# Reading a nanobody interface with a plasmid stabilization protein

The starting design is a nanobody modelled against a plasmid stabilization protein from Alphaproteobacteria, with its CDR2 loop resting on the target's helices and its CDR3 loop running along a strand.

Target: MTTPLPVIITPNAADDLTASWTYLRDRNPRAADEWLAGIRDTILDLGTMPEAHPIAPESREFDLAVRRALYGKATRWRIYFAVIDGAVRVLHVRHGRRSDWQP

Starting nanobody: EVQLVESGGGVVQPGGSLRLSCAASGFTFSDYGMYWYRQAAGIERELIASISPGGLPLYVDSVKGRFTISRDNSENTMYLQMNSLRAEDTGLYYCAASPDEWLLGNSEEYLDYWGQGTLVTVSS

Modelled complex:
């Protein structure tokens, strides 16, 4: 079992990525492209040993083990994902100090 | 019936440019992630670029900065602008789609729809 799992970007996560990339691009196109390449690599790497990533604190409110990976300077980007049916499904990408998952 | 039809392949000299098109029909194009794969002789087919339904492009490192993926949802067409072509870009170029998902990385077994391919030859 050394083959990486497929990594799927859910519609919500694709929207998160697009919004963040567009916001960054409006200020600095080069930095936005570098951000996109870096977060892509971090997301692709989730297919390898996805369960080594800690379960997010927000996960207790779901029937699903939602995990979190960090990206970027000061690790301000949070990538929420779960392993479902043999694939990594990226659920959200968030920036900031607070989780938007809190009711 | 779902169809993906590639066009725009041809013979070009190193440093040249080509623009590939993938015309799609039989599904709601704007809901799908789209993909370009290429296959050189004797090598497994490899992902080179993908684009989200909303137009977010991703590239593998070997083509980044030289190739531009884009889509026109009103024309149900995806494009690949290929600049600064090299001999190693020679191969058969396929477009692909997967309904209801945007698959990241080289996981072609999960892509339901494929074109027949268009041949790009970069001759020195």
């Amino acid at each position: 079992m050394t083959t990486p799992l497929p990594v799927i970007i859910t519609p919500n996560a694709a929207d998160d990525l697009t919004a963040s990339w567009t916001y960054l691009r409006d200020r600095n196109p080069r930095a936005a492209d570098e951000w996109l390449a870096g977060i892509r690599d971090t997301i692709l790497d989730l297919g390898t040993m996805p369960e080594a990533h800690p379960i997010a604190p927000e996960s207790r409110e779901f029937d699903l083990a939602v995990r979190r990976a960090l990206y970027g300077k000061a690790t301000r980007w949070r990538i929420y994902f779960a392993v479902i049916d043999g694939a990594v499904r990226v659920l959200h990408v968030r920036h900031g100090r607070r989780s938007d998952w809190q009711p | 019936e779902v169809q993906l039809v590639e066009s725009g392949g041809g013979v070009v000299q190193p440093g040249g440019s080509l623009r590939l098109s993938c015309a799609a029909s039989g599904f709601t194009f704007s809901d799908y992630g789209m993909y370009w794969y290429r296959q050189a002789a004797g090598i497994e087919r490899e992902l080179i670029a993908s684009i989200s339904p909303g137009g977010l492009p991703l590239y593998v490192d070997s083509v980044k900065g030289r190739f531009t993926i884009s889509r026109d949802n009103s024309e149900n067409t995806m494009y690949l602008q290929m600049n600064s072509l090299r001999a190693e870009d020679t191969g058969l170029y396929y477009c692909a789609a997967s309904p209801d998902e945007w698959l990241l990385g080289n996981s072609e077994e999960y892509l339901d729809y494929w074109g027949q391919g268009t041949l790009v030859t970069v001759s020195s």

All structures and binding effects here are computed, not measured. Residues are numbered sequentially along each chain, without an antibody numbering scheme.

In CDR2, Leu56, Pro57 and Leu58 cover a patch formed by target Leu17, Trp21, Leu36 and Arg40. That arginine also makes a hydrogen bond with the backbone of binder Tyr59 and a salt bridge with framework Asp61. In CDR3, Trp102 and Leu104 pair backbone to backbone with target Ile9 and Val7, while Glu101 forms a salt bridge with target Arg89.

This design is the first running best. Every mutation below is in the nanobody.

## The CDR2 and CDR3 contact patches

Problem: What does P57A+L58F+P99F+W102L do to binding?

Solution: The mutant comes out far behind in the prediction. It alters side chains that meet target Trp21, Leu36, Arg40 and Ile9, and removes prolines that may stiffen both loops. No reliable bound structure emerges, and no single mutation can be blamed.

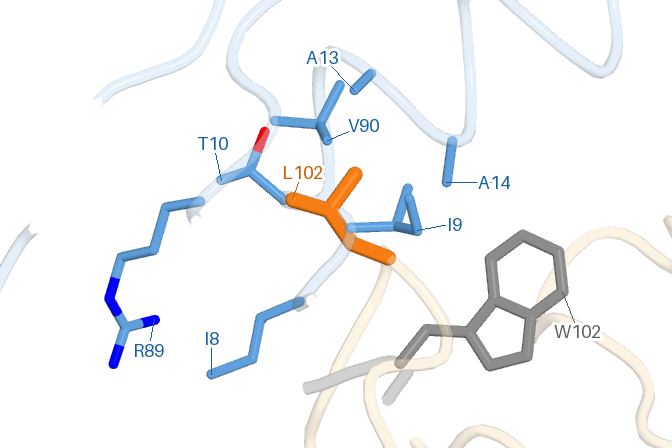
W102L is overlaid on the earlier pose near target Ile8, Ile9 and Ala14, with the old side chain gray, the new one orange and target residues blue. Each close-up shows one of several predicted models, with close polar atoms joined by dashes; the text counts only contacts that most of the models share.

Problem: How does P57A fare alone?

Solution: Predicted affinity is about unchanged, and the mutation is not kept. Binder Pro57 rests against target Trp21, whereas alanine only grazes target Leu36. The proline's contact therefore seems dispensable.

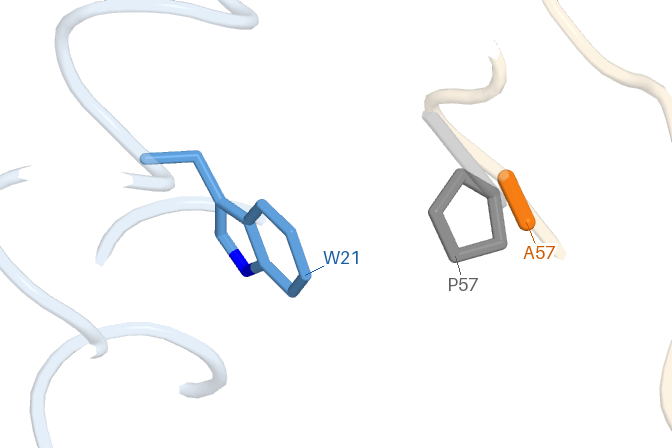
P57A is shown beside target Trp21.

Problem: What follows from Y110V in CDR3?

Solution: It is predicted to impair binding. Binder Tyr110 lies against target Pro6, and aromatic rings often pair well with proline. Valine may be too short to do so, though the mutant's placement is uncertain.

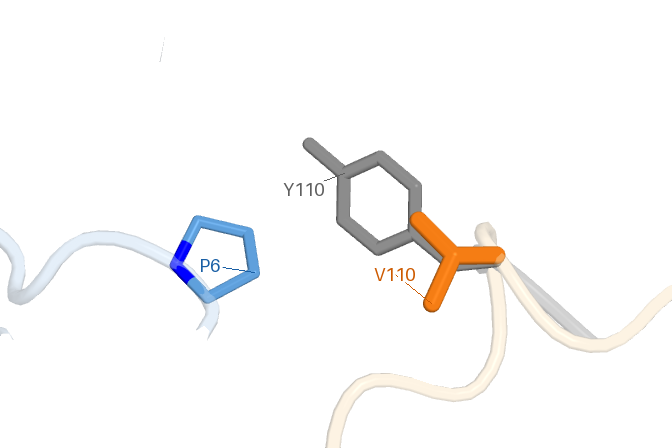
Y110V is shown beside target Pro6.

Problem: What happens when G105F adds a ring to CDR3?

Solution: Predicted affinity decreases sharply. Binder Gly105 only brushes target Leu44, and the mutant has no dependable pose. A large, wholly nonpolar ring may fit poorly in this version of the loop.

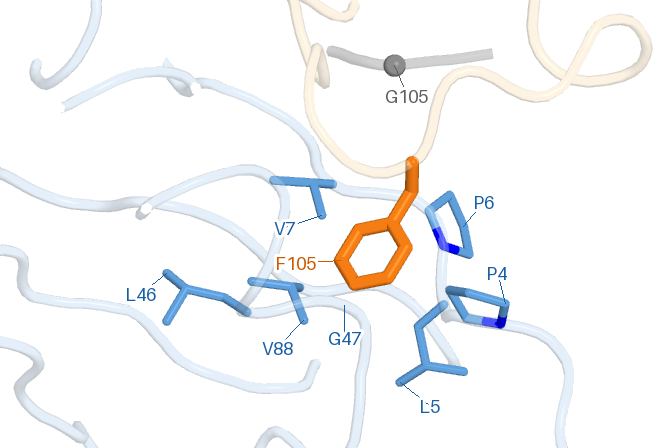
G105F is overlaid on the earlier pose near target Pro6, Val7 and Leu46.

Problem: How does L56W affect the CDR2 patch?

Solution: The mutant is expected to be a much weaker binder. Its original Leu56 nestles among target Leu17, Trp21 and Leu36. Tryptophan probably overfills this hydrophobic site, although the mutant cannot be placed well enough to tell.

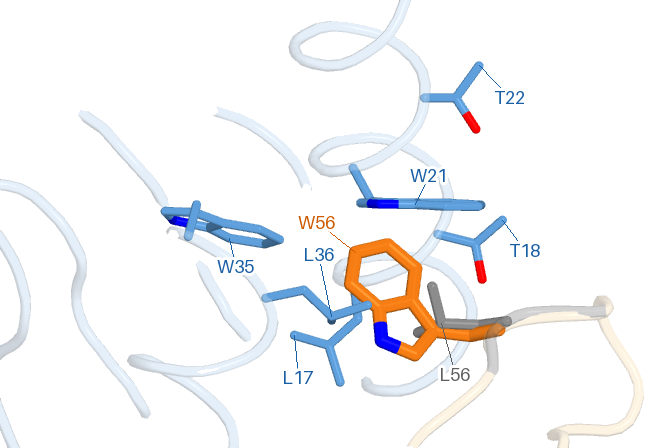
L56W is overlaid on the earlier pose among target Leu17, Trp21 and Leu36.

Problem: Where does S52Y+L56T+L58E+W102F land?

Solution: It comes out far behind in the prediction, with no settled pose. Both CDR2 leucines turn polar, binder Ser52 grows beside target Thr18, and the ring against target Ile9 shrinks. Lost hydrophobic packing is a plausible cause, but the effects cannot be separated.

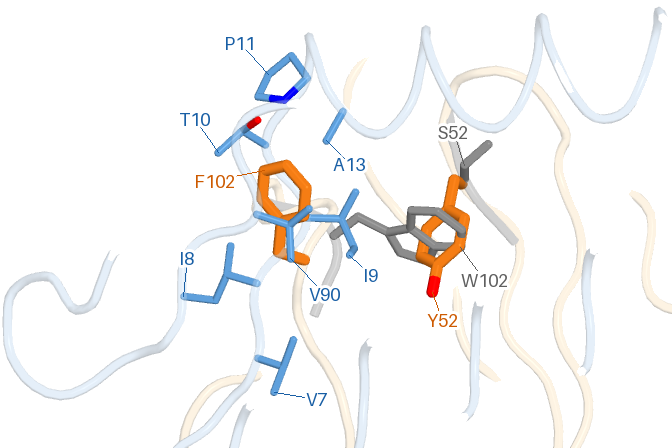
W102F and S52Y are overlaid on the earlier pose with target Ile9, Pro11 and Ala13.

Problem: What does a positive charge from Y110K bring?

Solution: Predicted affinity decreases. Lysine gives up the tyrosine's contact with target Pro6 and finds no lasting partner. Together with Y110V, this suggests that the ring matters.

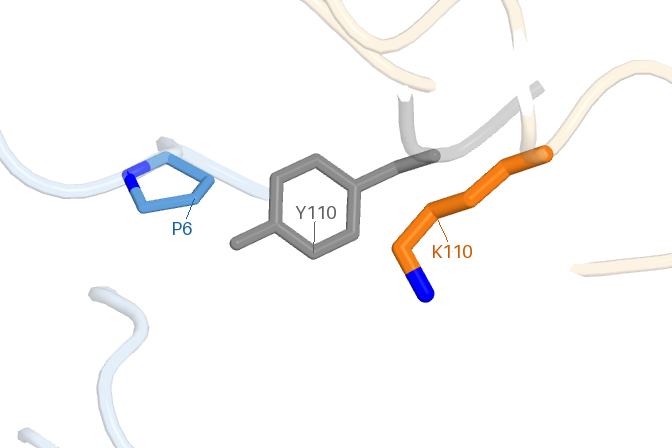
Y110K is shown beside target Pro6.

Problem: How does the longer side chain of P57M fare?

Solution: The mutant is expected to be a weaker binder. Like alanine, methionine loses target Trp21 and only skims Leu36, although binder Leu56 now reaches target Thr18. Since alanine is tolerated, methionine's bulk is a likelier cause than the lost contact.

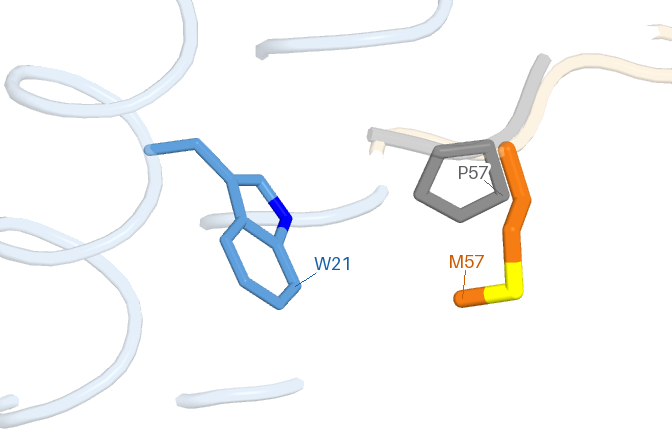
P57M is shown beside target Trp21.

## CDR3 and the target strand

Problem: What does W102L do by itself?

Solution: Predicted affinity increases greatly, and this mutant becomes the running best. Leucine keeps both the backbone hydrogen bond and the packing with target Ile9. Elsewhere, binder Lys64 meets target Ala37, binder Asp61 approaches the like-charged target Asp41, and binder Tyr59 loses its bond to target Arg40.

These contacts do not readily explain the gain, though a smaller aliphatic side chain may sit more easily against the strand. The earlier combination containing W102L presumably suffers from its other mutations.

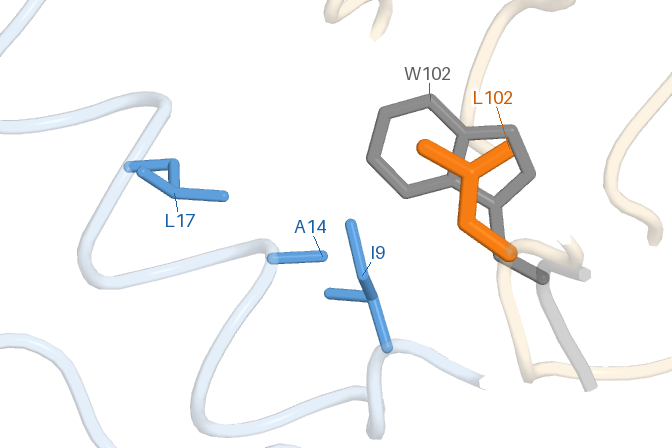
W102L is shown with target Ile9, Ala14 and Leu17.

Problem: With Leu102 carried forward, what is the effect of L104E?

Solution: It is predicted to impair binding severely. Binder Leu104 packs against target Val7, Ile9, Ile43 and Leu44, bridging strand and helix. Glutamate keeps the strand contacts but loses Ile43 and Leu44. It gains a salt bridge to target Arg40, and binder Tyr59 regains its hydrogen bond, yet these apparently cannot repay the cost of putting charge in a hydrophobic pocket.

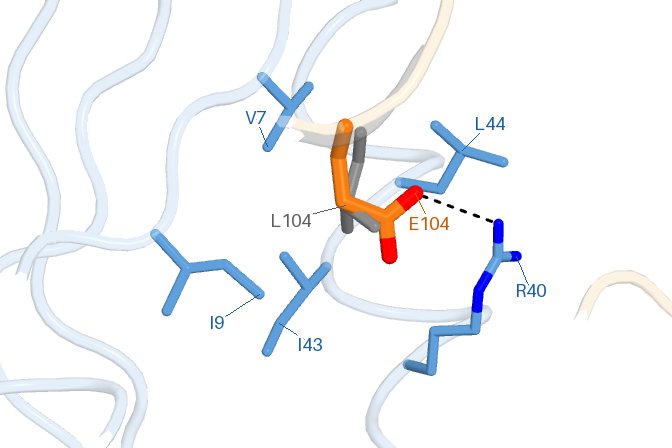
L104E is shown among target Val7, Ile9, Arg40, Ile43 and Leu44.

Problem: How does L58F+L102E+L103I+N106G compare?

Solution: Predicted affinity decreases steeply, and the binding mode is unresolved. In the running best, the three leucines contact target Leu36, Arg40, Ile9 and Ile8, while binder Asn106 bonds to the backbone of target Pro4. A charge beside target Ile9 is one suspect among several.

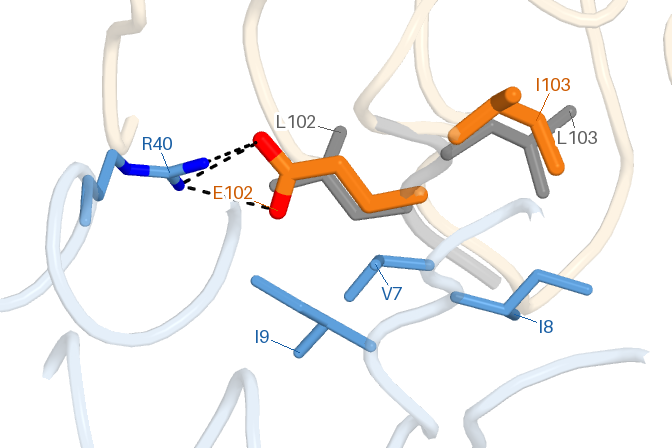
L102E and L103I are shown with target Val7, Ile8, Ile9 and Arg40.

Problem: What comes of removing a charge with D100S?

Solution: The mutant comes out about level in the prediction and is not kept. Aspartate and serine both merely graze target Pro11, so this charge seems to matter little.

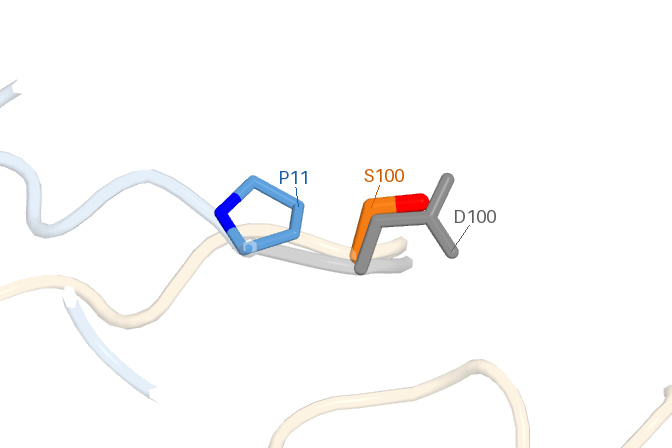
D100S is shown beside target Pro11.

Problem: What results from L102Y+L104F+N106I+S107F?

Solution: The mutant is expected to be a far weaker binder. Rings replace the leucines paired with the strand and a serine lying lightly against target Pro6, Val7 and Ile8. Isoleucine also cannot make the asparagine's side-chain bond to target Pro4. Crowding is plausible, but there is no trustworthy pose to confirm it.

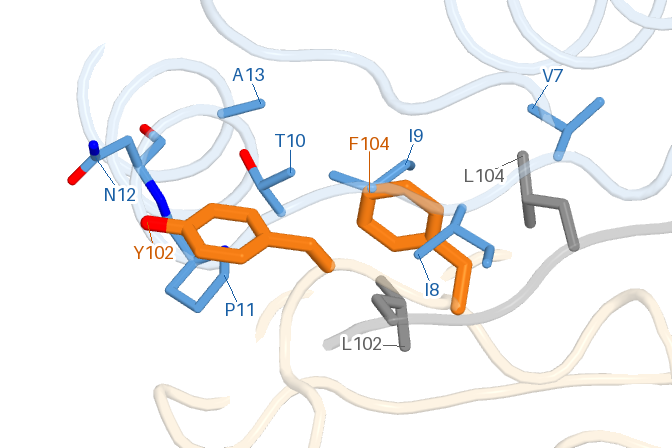
L104F and L102Y are overlaid on the earlier pose along target Val7, Ile8 and Ile9.

Problem: What results from P99K+D100G+L102I+E108T?

Solution: The mutant comes out ahead in the prediction and becomes the running best, carrying all four mutations forward. Binder positions 99 and 108 still lack stable target contacts, and position 100 still grazes target Pro11. Binder Ile102 keeps the backbone bond to target Ile9 but no longer packs there, and binder Leu103 loses target Ile8. Binder Tyr59 recovers its bond to target Arg40. The loop's shape or charge may be responsible, but no mutation can be credited alone.

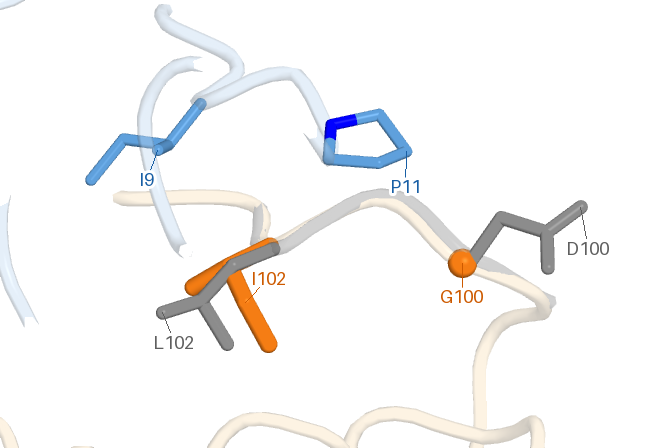
L102I and D100G are shown with target Ile9 and Pro11.

Problem: How does I102Y fare in this loop?

Solution: It is predicted to impair binding. Tyrosine keeps the backbone bond and restores packing against target Ile9, while binder Tyr59 loses its bond to target Arg40. As W102L also suggests, this position seems to prefer an aliphatic side chain to a large ring.

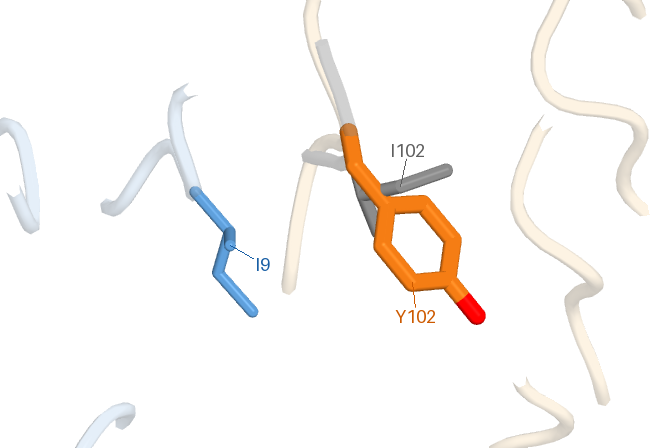
I102Y is shown beside target Ile9.

Problem: What does E109V change?

Solution: Predicted affinity stays about the same, and the running best stands. Binder Glu109 only skims target Pro6, and valine makes no persistent contact, as expected for a peripheral position.

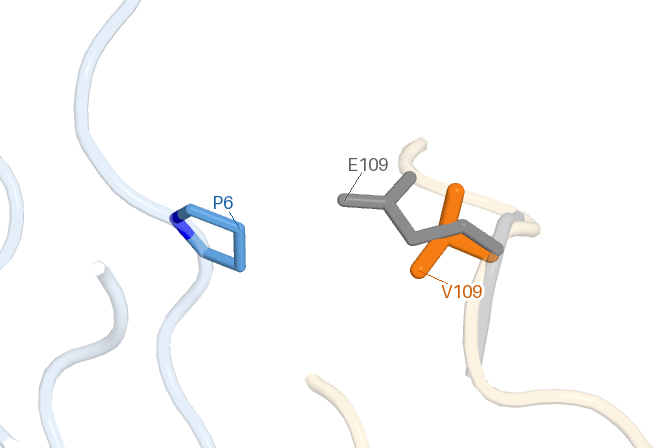
E109V is shown beside target Pro6.

Problem: What happens with G105H?

Solution: The mutant is expected to bind about equally well and is not kept. Glycine lightly touches target Arg40 and Leu44, whereas histidine packs against target Pro6 and bonds to the backbone of Val7. Those gains may be offset by lost backbone freedom. The contrast with G105F could reflect histidine's polarity or the intervening loop mutations.

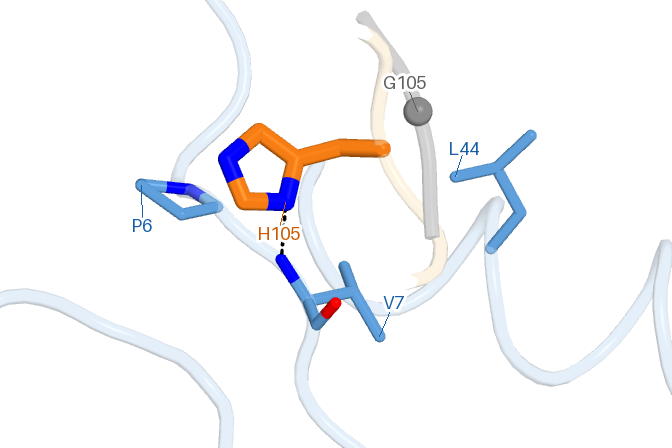
G105H is shown with target Pro6, Val7 and Leu44.

## CDR2 and the target helices

Problem: What does the polar side chain of L58Q do?

Solution: The mutant comes out far behind in the prediction. Glutamine still lies against target Arg40 but loses Leu36, and binder Tyr59 loses its hydrogen bond. Hydrophobic contact with target Leu36 appears important.

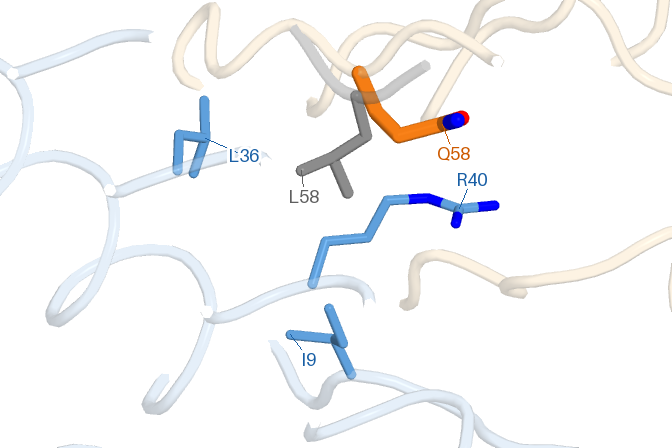
L58Q is shown with target Ile9, Leu36 and Arg40.

## The whole interface

The overall best design is P99K+D100G+W102I+E108T relative to the start, and it is expected to be a much stronger binder.

Final nanobody: EVQLVESGGGVVQPGGSLRLSCAASGFTFSDYGMYWYRQAAGIERELIASISPGGLPLYVDSVKGRFTISRDNSENTMYLQMNSLRAEDTGLYYCAASKGEILLGNSTEYLDYWGQGTLVTVSS

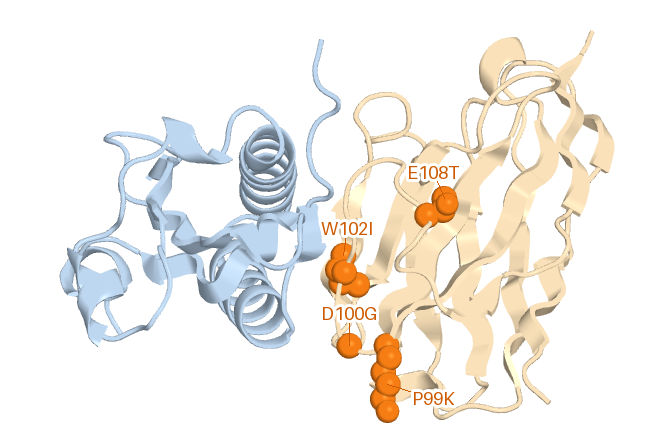
The final complex shows the target in pale blue and the binder in pale orange, with side chains that differ from the start as orange spheres.

The predictions favor a binder that pairs its backbone with target Val7 and Ile9 and covers the neighboring hydrophobic surface with medium-sized aliphatic side chains. On the binder, that means leucine or isoleucine at 102, leucine at 104 between strand and helix, and leucines at 56 and 58 on the helices. They also favor tyrosine at 110 against target Pro6. The salt bridge from binder Glu101 to target Arg89 persists, though its value is untested.

The binder tolerates alanine at 57, serine at 100, histidine at 105 and valine at 109 without predicted gain. The predictions argue against large rings at 56 and 102, methionine at 57, valine or lysine at 110 and, at least in the starting loop, phenylalanine at 105. They also disfavor trading the leucines at 58 and 104 for polar side chains, even when a new salt bridge results.